Editing a minibinder against ribosomal protein uL13

The target is large ribosomal subunit protein uL13 from the DPANN group.

Target sequence: MIVNADGAILGRLASKIAKELLRGENVIVVNSEKIVISGNPEAIFKRFHEKKDRGYSSKGPFYPKYPDRILVRSIRGMLPYKKEKGKKALKKLKVYYGNPDNLKGEKISKTSEDLECKFVNLEQVCKKLGAKLG

Starting binder sequence: SREKVIAEFKKFFAKVVKFAAEVKDKEFAAALKEAVAYLEKVEKEKKFDQEKMADLNYERGAASGGDGDFNLLLLIELYYLLVEAFDDDDDYFY

In silico complex, binder last:
């Protein structure tokens, strides 16, 4: 299946994709940089800034600074990724920045247009983390 | 080192416990409370069920909205810390 992630809410999208991967579906995701993170933008940016000040000094879990990698990490966090079931599921996933092959993807989850709360684009978060996005 | 990973787990676990006490959304609070209770059991018994924690993260993602994504990211980081601390044969994910 081909998924258009534009405007998708990170957690809802990741959970739907995780379910499809466990069912045996191959999933291709495009426009991962246009995913949104629901919540207060200042709290979200502060959280990532605190991780920079603490996490890098203590070798804690590394969170990727690129949008496609962040989606993959979020989906993997919903799978038993050290077990064979999770490993097989993850091999069926491919996530793109942008839409390089002009694939027609479908929106499969609630989007930011339906949100009644604040949100921030994943691209904006990644730029704050020092990602070079083209 | 394992000692640094355990220390980082304790820091994030404390943040999750504090945040769980402040959450007002009943559905999200219930799922977060269940995750916190499981993490307390893991810390006490030193036994970790990867599928259980993955399911808790899945349930939080499916209910995502309001401040849900920010909290989901915290739970996912705790999951990765637990996997690293309790599975010496894990490959590196960076």
């Amino acid at each position: 299946m081909i998924v258009n992630a534009d405007g998708a809410i990170l957690g809802r999208l990741a959970s739907k994709i995780a379910k499809e991967l466990l069912r045996g579906e191959n999933v291709i995701v495009v426009n991962s940089e246009k995913i949104v993170i629901s919540g207060n933008p200042e709290a979200i940016f502060k959280r990532f800034h605190e991780k920079k000040d603490r996490g890098y000094s203590s070798k804690g879990p590394f969170y990727p600074k690129y949008p496609d990698r962040i989606l993959v990490r979020s989906i993997r966090g919903m799978l038993p990724y050290k077990k064979e079931k999770g490993k097989k599921a993850l091999k069926k996933l491919k996530v793109y920045y942008g839409n390089p092959d002009n694939l027609k993807g479908e929106k499969i989850s609630k989007t930011s247009e339906d949100l009644e709360c604040k949100f921030v684009n994943l691209e904006q978060v990644c730029k704050k983390l020092g990602a070079k996005l083209g | 080192s394992r000692e640094k990973v355990i220390a980082e787990f304790k820091k994030f676990f404390a943040k999750v416990v504090k945040f769980a006490a402040e959450v007002k959304d009943k559905e999200f609070a219930a799922a977060l409370k269940e995750a916190v209770a499981y993490l307390e059991k893991v810390e006490k018994e030193k036994k970790f069920d990867q599928e259980k924690m993955a399911d808790l993260n899945y349930e939080r993602g499916a209910a995502s909205g309001g401040d849900g994504d920010f909290n989901l990211l915290l739970l996912i980081e705790l999951y990765y810390l637990l996997v690293e601390a309790f599975d010496d044969d894990d490959d590196y994910f960076y």

Every structure and every effect on binding described here comes from computation, and none has been measured.

1. What does F12H+A54R do to the starting design? Binder Phe12 has no steady target contact, while Ala54, in helix 3, rests against target Met78, Leu79 and Pro80.

Prediction: The pair impairs binding, and the starting design remains the incumbent, the best so far. The model cannot place the variant confidently. Arginine may be too large for alanine's spot, but neither edit is isolated.

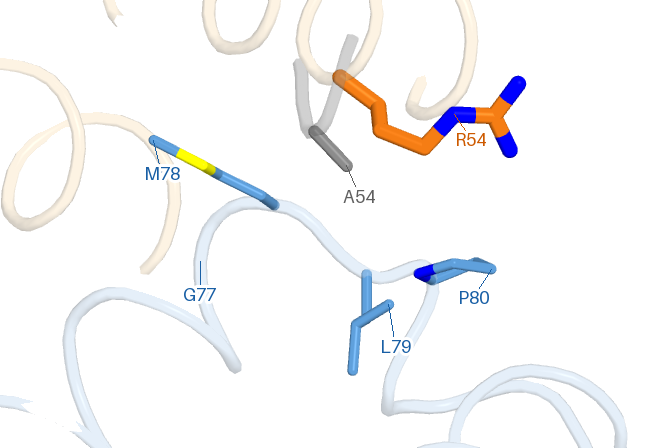
A54R beside target Met78, Leu79 and Pro80, with the old side chain gray, the new one orange and target residues blue. Here and below, any dashes link polar atoms that lie close in one sampled model; some don't hold up in repeat predictions, and the text doesn't count them.

2. How does F28M+Y80D fare? Binder Phe28 makes no lasting target contact. Tyr80, in helix 4, lies against target Arg73, Arg76 and Tyr81, hydrogen-bonding to Arg76 and the backbone of Arg73 and Gly77.

Prediction: Predicted affinity increases, and both edits enter the incumbent. Asp80 forms a salt bridge with target Arg76 and a hydrogen bond with Tyr81, while Met28 stays uninvolved. An acid plausibly suits this arginine-rich patch, though Met28 could contribute indirectly.

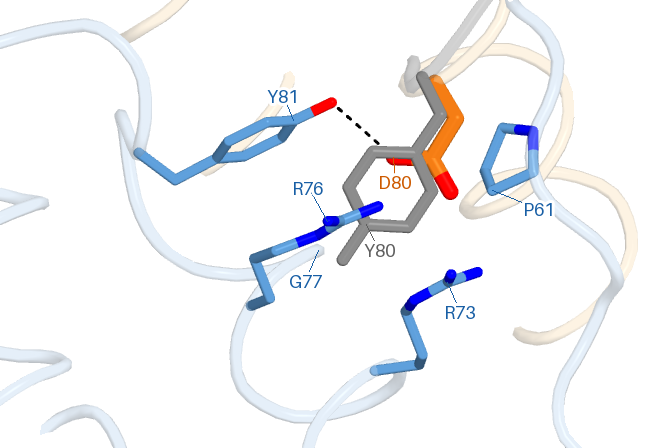
Y80D with target Arg73, Arg76 and Tyr81.

3. What follows from K11Q+I76W? Binder Lys11 has no steady partner on the target, and Ile76, in helix 4, sits against target Ser74 and Gly77.

Prediction: The variant is less likely to bind, by the model, and is dropped. Trp76 reaches target Tyr63, Arg73 and Ser74, but binder Gly66 loses its backbone hydrogen bond to target Gly39. The bulky ring may disturb the fit nearby; Gln11 still makes no steady contact.

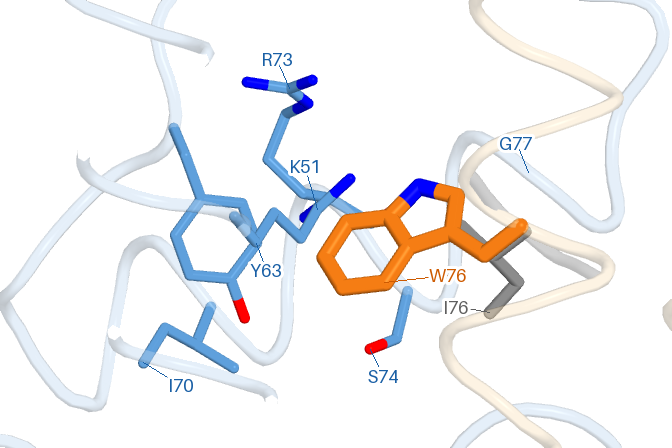
I76W with target Tyr63, Arg73, Ser74 and Gly77.

4. What happens with Q50R alone? Binder Gln50, in helix 3, nestles against target Pro80 and Lys82 and hydrogen-bonds to the backbone of Tyr81 and Lys82.

Prediction: Predicted affinity decreases sharply, so Gln50 stays. No reliable binding arrangement emerges. Glutamine's neutral amide probably fits this loop's backbone in a way that the longer, charged arginine cannot.

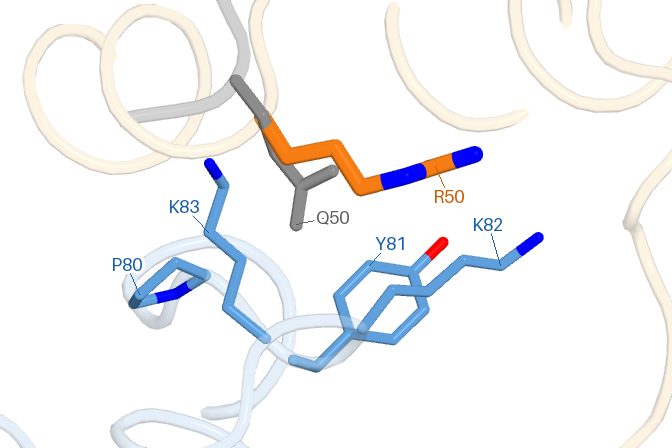
Q50R at the target loop from Pro80 to Lys83.

5. What about Q50E+I76R? Binder Gln50 holds the target loop at Pro80 to Lys82, and Ile76 touches target Ser74 and Gly77.

Prediction: These edits greatly impair binding and are discarded. The binder's placement is again uncertain. Glutamate lacks the amide that donates hydrogen bonds to backbone, and arginine adds positive charge near a basic target helix. Either could be responsible.

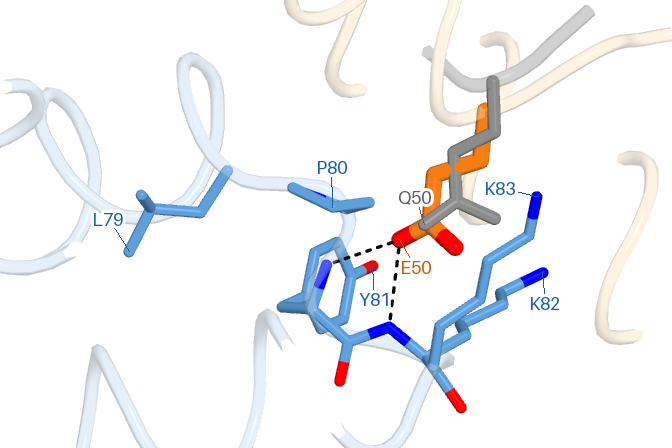
Q50E beside target Pro80, Tyr81 and Lys82.

6. How does F12E+Q50K compare? In the incumbent, binder Phe12 of helix 1 now leans on target Arg47 and Arg54, while Gln50 keeps its loop contacts.

Prediction: Binding is predicted to weaken, and the incumbent stands. Glu12 forms salt bridges with both arginines, but Lys50 only touches target Lys82, without the backbone hydrogen bonds. That loss may outweigh the new charge pairing.

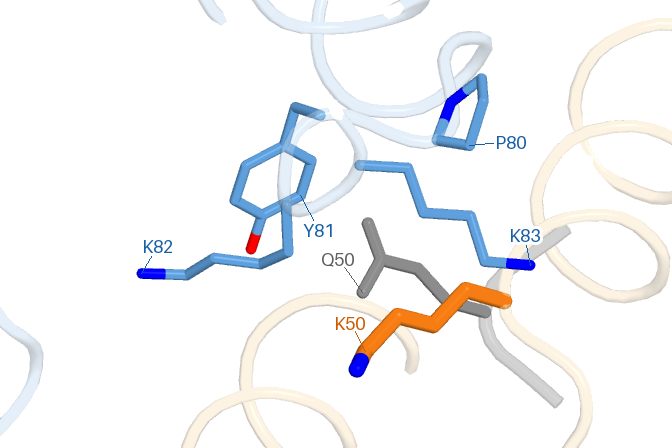
Q50K near target Pro80, Tyr81 and Lys82.

7. What does F12E+L74M do? Binder Phe12 contacts target Arg47 and Arg54, and Leu74, in helix 4, also contacts Arg47.

Prediction: The model makes this variant more likely to bind, and it becomes the incumbent. Glu12 pairs with target Arg47 and Lys51, while Met74 preserves the packing on Arg47. Charge complementarity is a likely reason, although methionine may help. The shared F12E also points to Q50K as the liability in round 6.

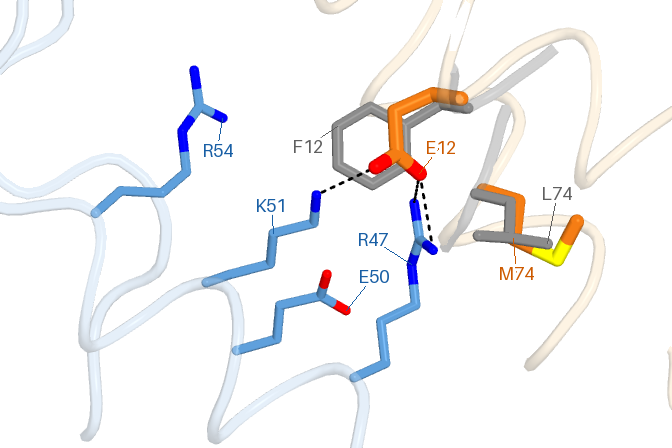
F12E+L74M with target Arg47, Lys51 and Arg54.

8. How does Q50R behave in this incumbent? Binder Gln50 lies against target Pro80, Lys82 and Lys83, with a hydrogen bond to the Lys82 backbone.

Prediction: The edit is predicted to impair binding severely and is rejected. Arg50 retains only contact with target Lys82. As with lysine, a long positive side chain appears unable to reproduce glutamine's fit.

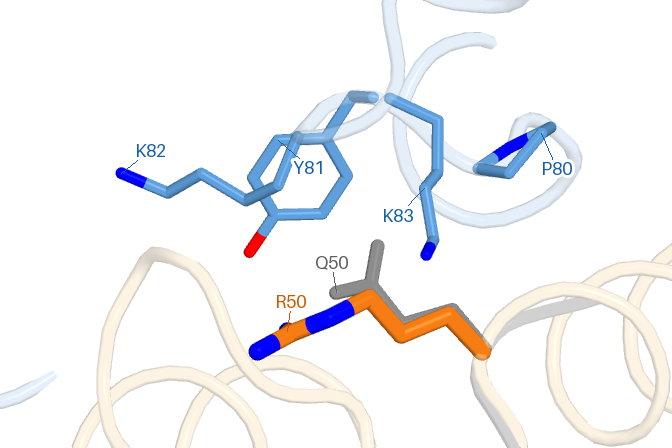
Q50R with target Pro80, Lys82 and Lys83.

9. What is the effect of E77I+D80E? In helix 4, binder Glu77 forms salt bridges with target Arg47, Lys51 and Arg54. Asp80 pairs with target Arg76 and hydrogen-bonds to Tyr81.

Prediction: Modelled affinity decreases, and neither edit is kept. Glu80 bridges target Arg73 and Arg76, but Ile77 trades its charge pairs for packing on Pro61 and Tyr63. Removing an acid from that basic cluster is the likelier cost.

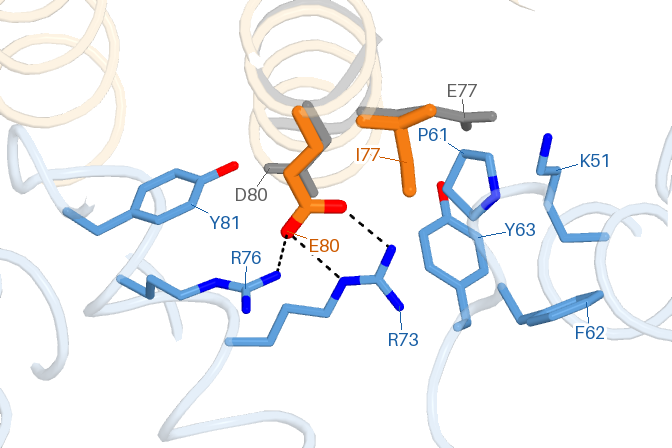
E77I+D80E with target Lys51, Pro61, Tyr63, Arg73 and Arg76.

10. What comes of N57R+L72Y? Binder Asn57, in helix 3, hydrogen-bonds to the backbone of target Gly77, and Leu72, in helix 4, rests on target Met78.

Prediction: The variant is much less likely to bind, by the model, and is set aside. The binder shifts, Arg57 touches target Gly77 without the hydrogen bond, and Tyr72 meets Gly11 instead of Met78. Binder Gln50 also loses its bond to target Lys82. The larger side chains may crowd a close-fitting region.

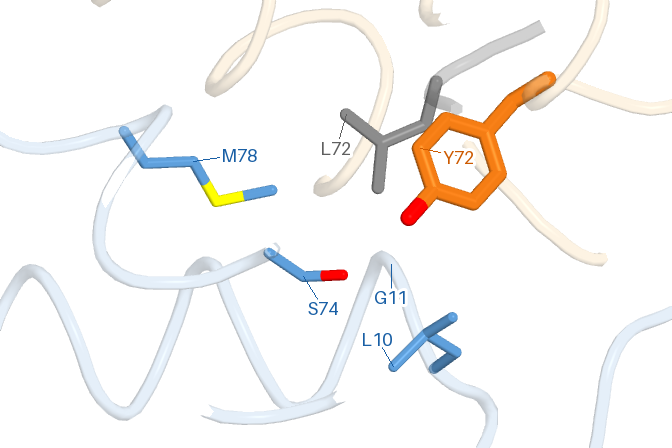
L72Y with target Gly11 and Met78.

11. How does D80L+L81K perform? Binder Asp80 engages target Arg76 and Tyr81, while its neighbor Leu81 has no steady target contact.

Prediction: Predicted affinity decreases, leaving the incumbent unchanged. Leu80 packs against target Arg73, Arg76 and Tyr81 but cannot form a salt bridge, and Lys81 finds no partner. Losing an acid while adding a base probably suits this positive surface poorly.

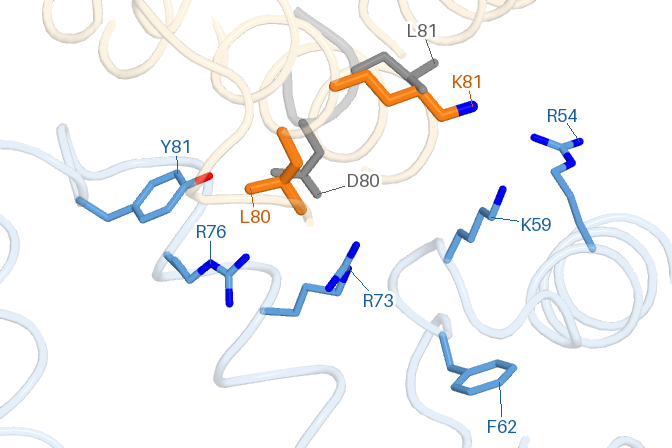
D80L+L81K with target Arg73, Arg76 and Tyr81.

12. What does V17K+D80E bring? Binder Val17, in helix 1, lacks a steady target contact, and Asp80 bonds with target Arg76 and Tyr81.

Prediction: Together they are predicted to improve binding, and both are carried forward. Glu80 gives up the Tyr81 bond but pairs with target Arg73 as well as Arg76. Its extra reach may explain the gain, though an indirect effect of Lys17, which makes no steady contact, remains possible. This strengthens the case against E77I in round 9.

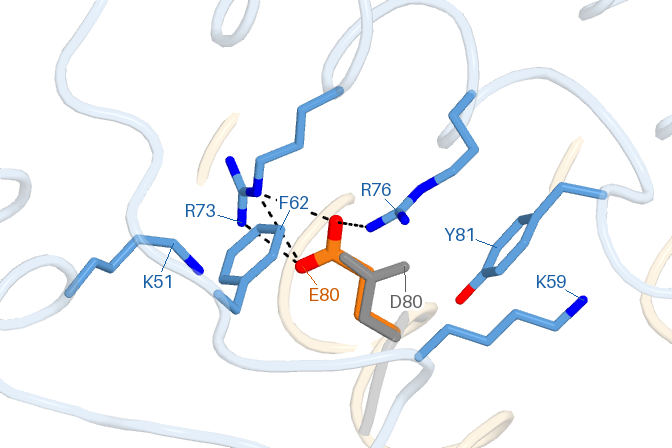
D80E with target Arg73, Arg76 and Tyr81.

13. What does F70W change? Binder Phe70, in helix 4, lies against target Ala43, Ile44 and Arg47.

Prediction: Computed affinity increases, and Trp70 joins the incumbent. It contacts target Ile44 and Arg47. Elsewhere, binder Lys15 pairs with target Glu50 and binder Glu27 with target Arg12, while binder Asp69 loses some hydrogen bonds. The broader ring may fit better or subtly reseat the binder; the contacts do not settle which.

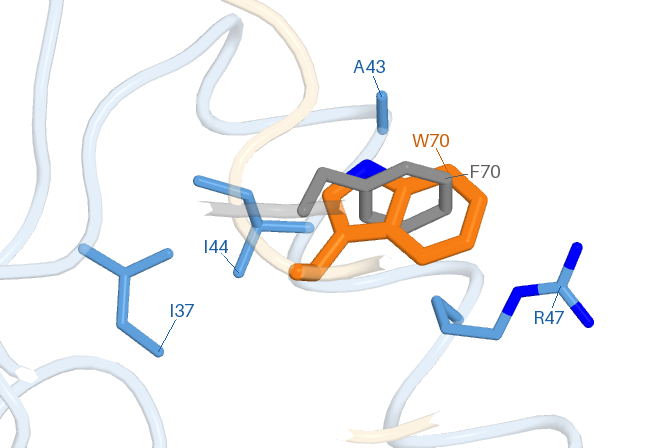
F70W with target Ala43, Ile44 and Arg47.

14. Where does K15S+E27R lead? Binder Lys15, in helix 1, pairs with target Glu50 but sits near the like-charged Arg47. Glu27, in helix 2, pairs with target Arg12.

Prediction: Predicted affinity is essentially unchanged, so the incumbent is retained. Ser15 makes no steady contact, and Arg27 brings positive charge close to target Arg12. These salt bridges may matter little, or relieving the repulsion at position 15 may offset their loss.

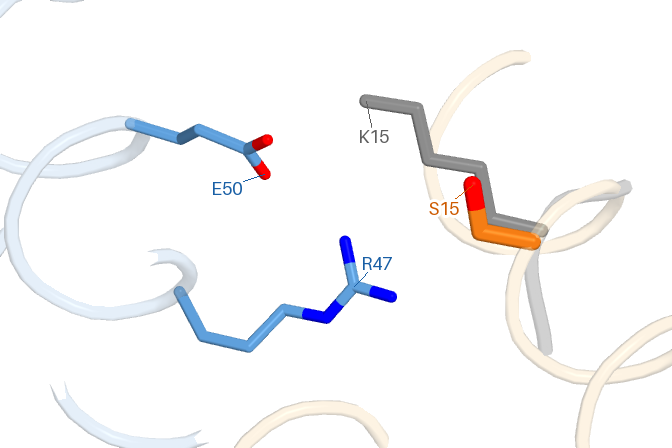
K15S near target Arg47 and Glu50.

15. How does A63D+D69T turn out? Binder Ala63, in helix 3, only grazes target Arg12. Asp69, in helix 4, touches and hydrogen-bonds to target Ser38.

Prediction: Modelled affinity decreases steeply, and the pair is dropped. Thr69 keeps a hydrogen bond to target Ser38 and contacts Ile37, while Asp63 hardly reaches Arg12. Salt bridges from binder Glu12 to target Lys51 and binder Glu27 to target Arg12 disappear. The local contacts do not explain so large a loss.

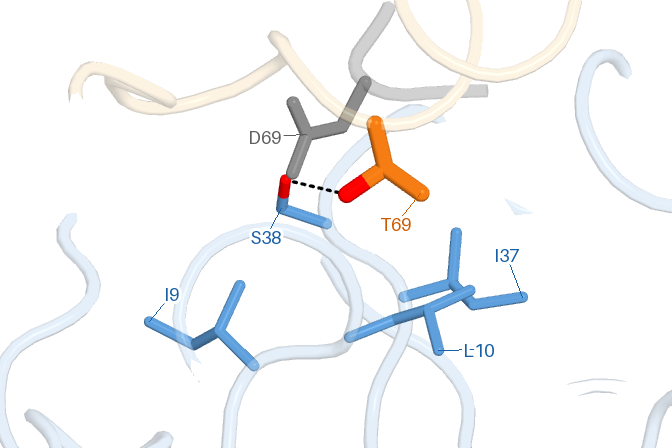
D69T with target Ile37 and Ser38.

16. What results from A63Y+V83Y? Binder Ala63 brushes target Arg12, and Val83, in helix 4, rests against target Tyr81 and Lys82.

Prediction: Binding is predicted to be greatly impaired, and the incumbent holds. Tyr83 keeps valine's partners and adds a backbone hydrogen bond to target Lys82, while Tyr63 scarcely touches Arg12. Binder Glu12, Lys15 and Glu27 lose salt bridges. This round and the previous one both replace Ala63, suggesting that it needs to stay small, though neither isolates it.

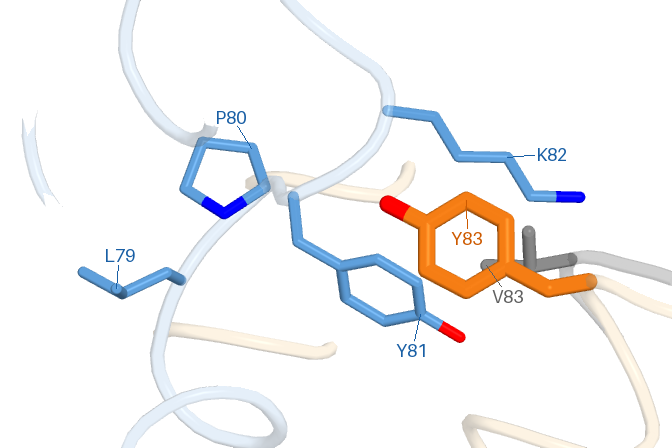
V83Y with target Tyr81 and Lys82.

The best design is the incumbent from round 13, carrying F12E+V17K+F28M+F70W+L74M+Y80E. Its predicted binding is far better than the starting design's, and its interface is modelled with confidence.

Final binder sequence: SREKVIAEFKKEFAKVKKFAAEVKDKEMAAALKEAVAYLEKVEKEKKFDQEKMADLNYERGAASGGDGDWNLLMLIELYELLVEAFDDDDDYFY

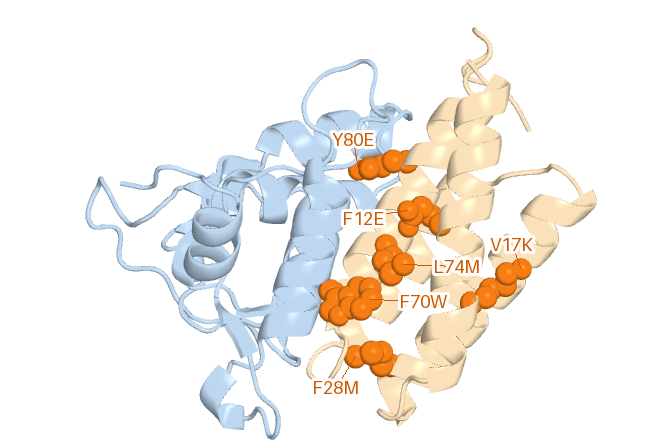
The final complex, with the target pale blue, the binder pale orange and side chains that differ from the start as orange spheres.

The predictions favor a binder that meets this target's basic patches with acids: Glu12 and Glu77 facing target Lys51 and Arg54, and Glu80 facing Arg73 and Arg76. They favor tryptophan at binder position 70, against target Ile44 and Arg47, with Met74 alongside. Binder Gln50 has the clearest support among the unchanged residues, its neutral amide suiting the target loop around Pro80 and Lys82.

On evidence from paired edits, the predictions also favor keeping binder Ala54, Asn57, Leu72 and Ile76 compact against the target stretch from Ser74 to Pro80, and retaining Ala63 and Asp69. They disfavor charge at position 50, hydrophobic replacements for the acids at 77 and 80, and extra bulk in the close-fitting center, even where it creates new contacts.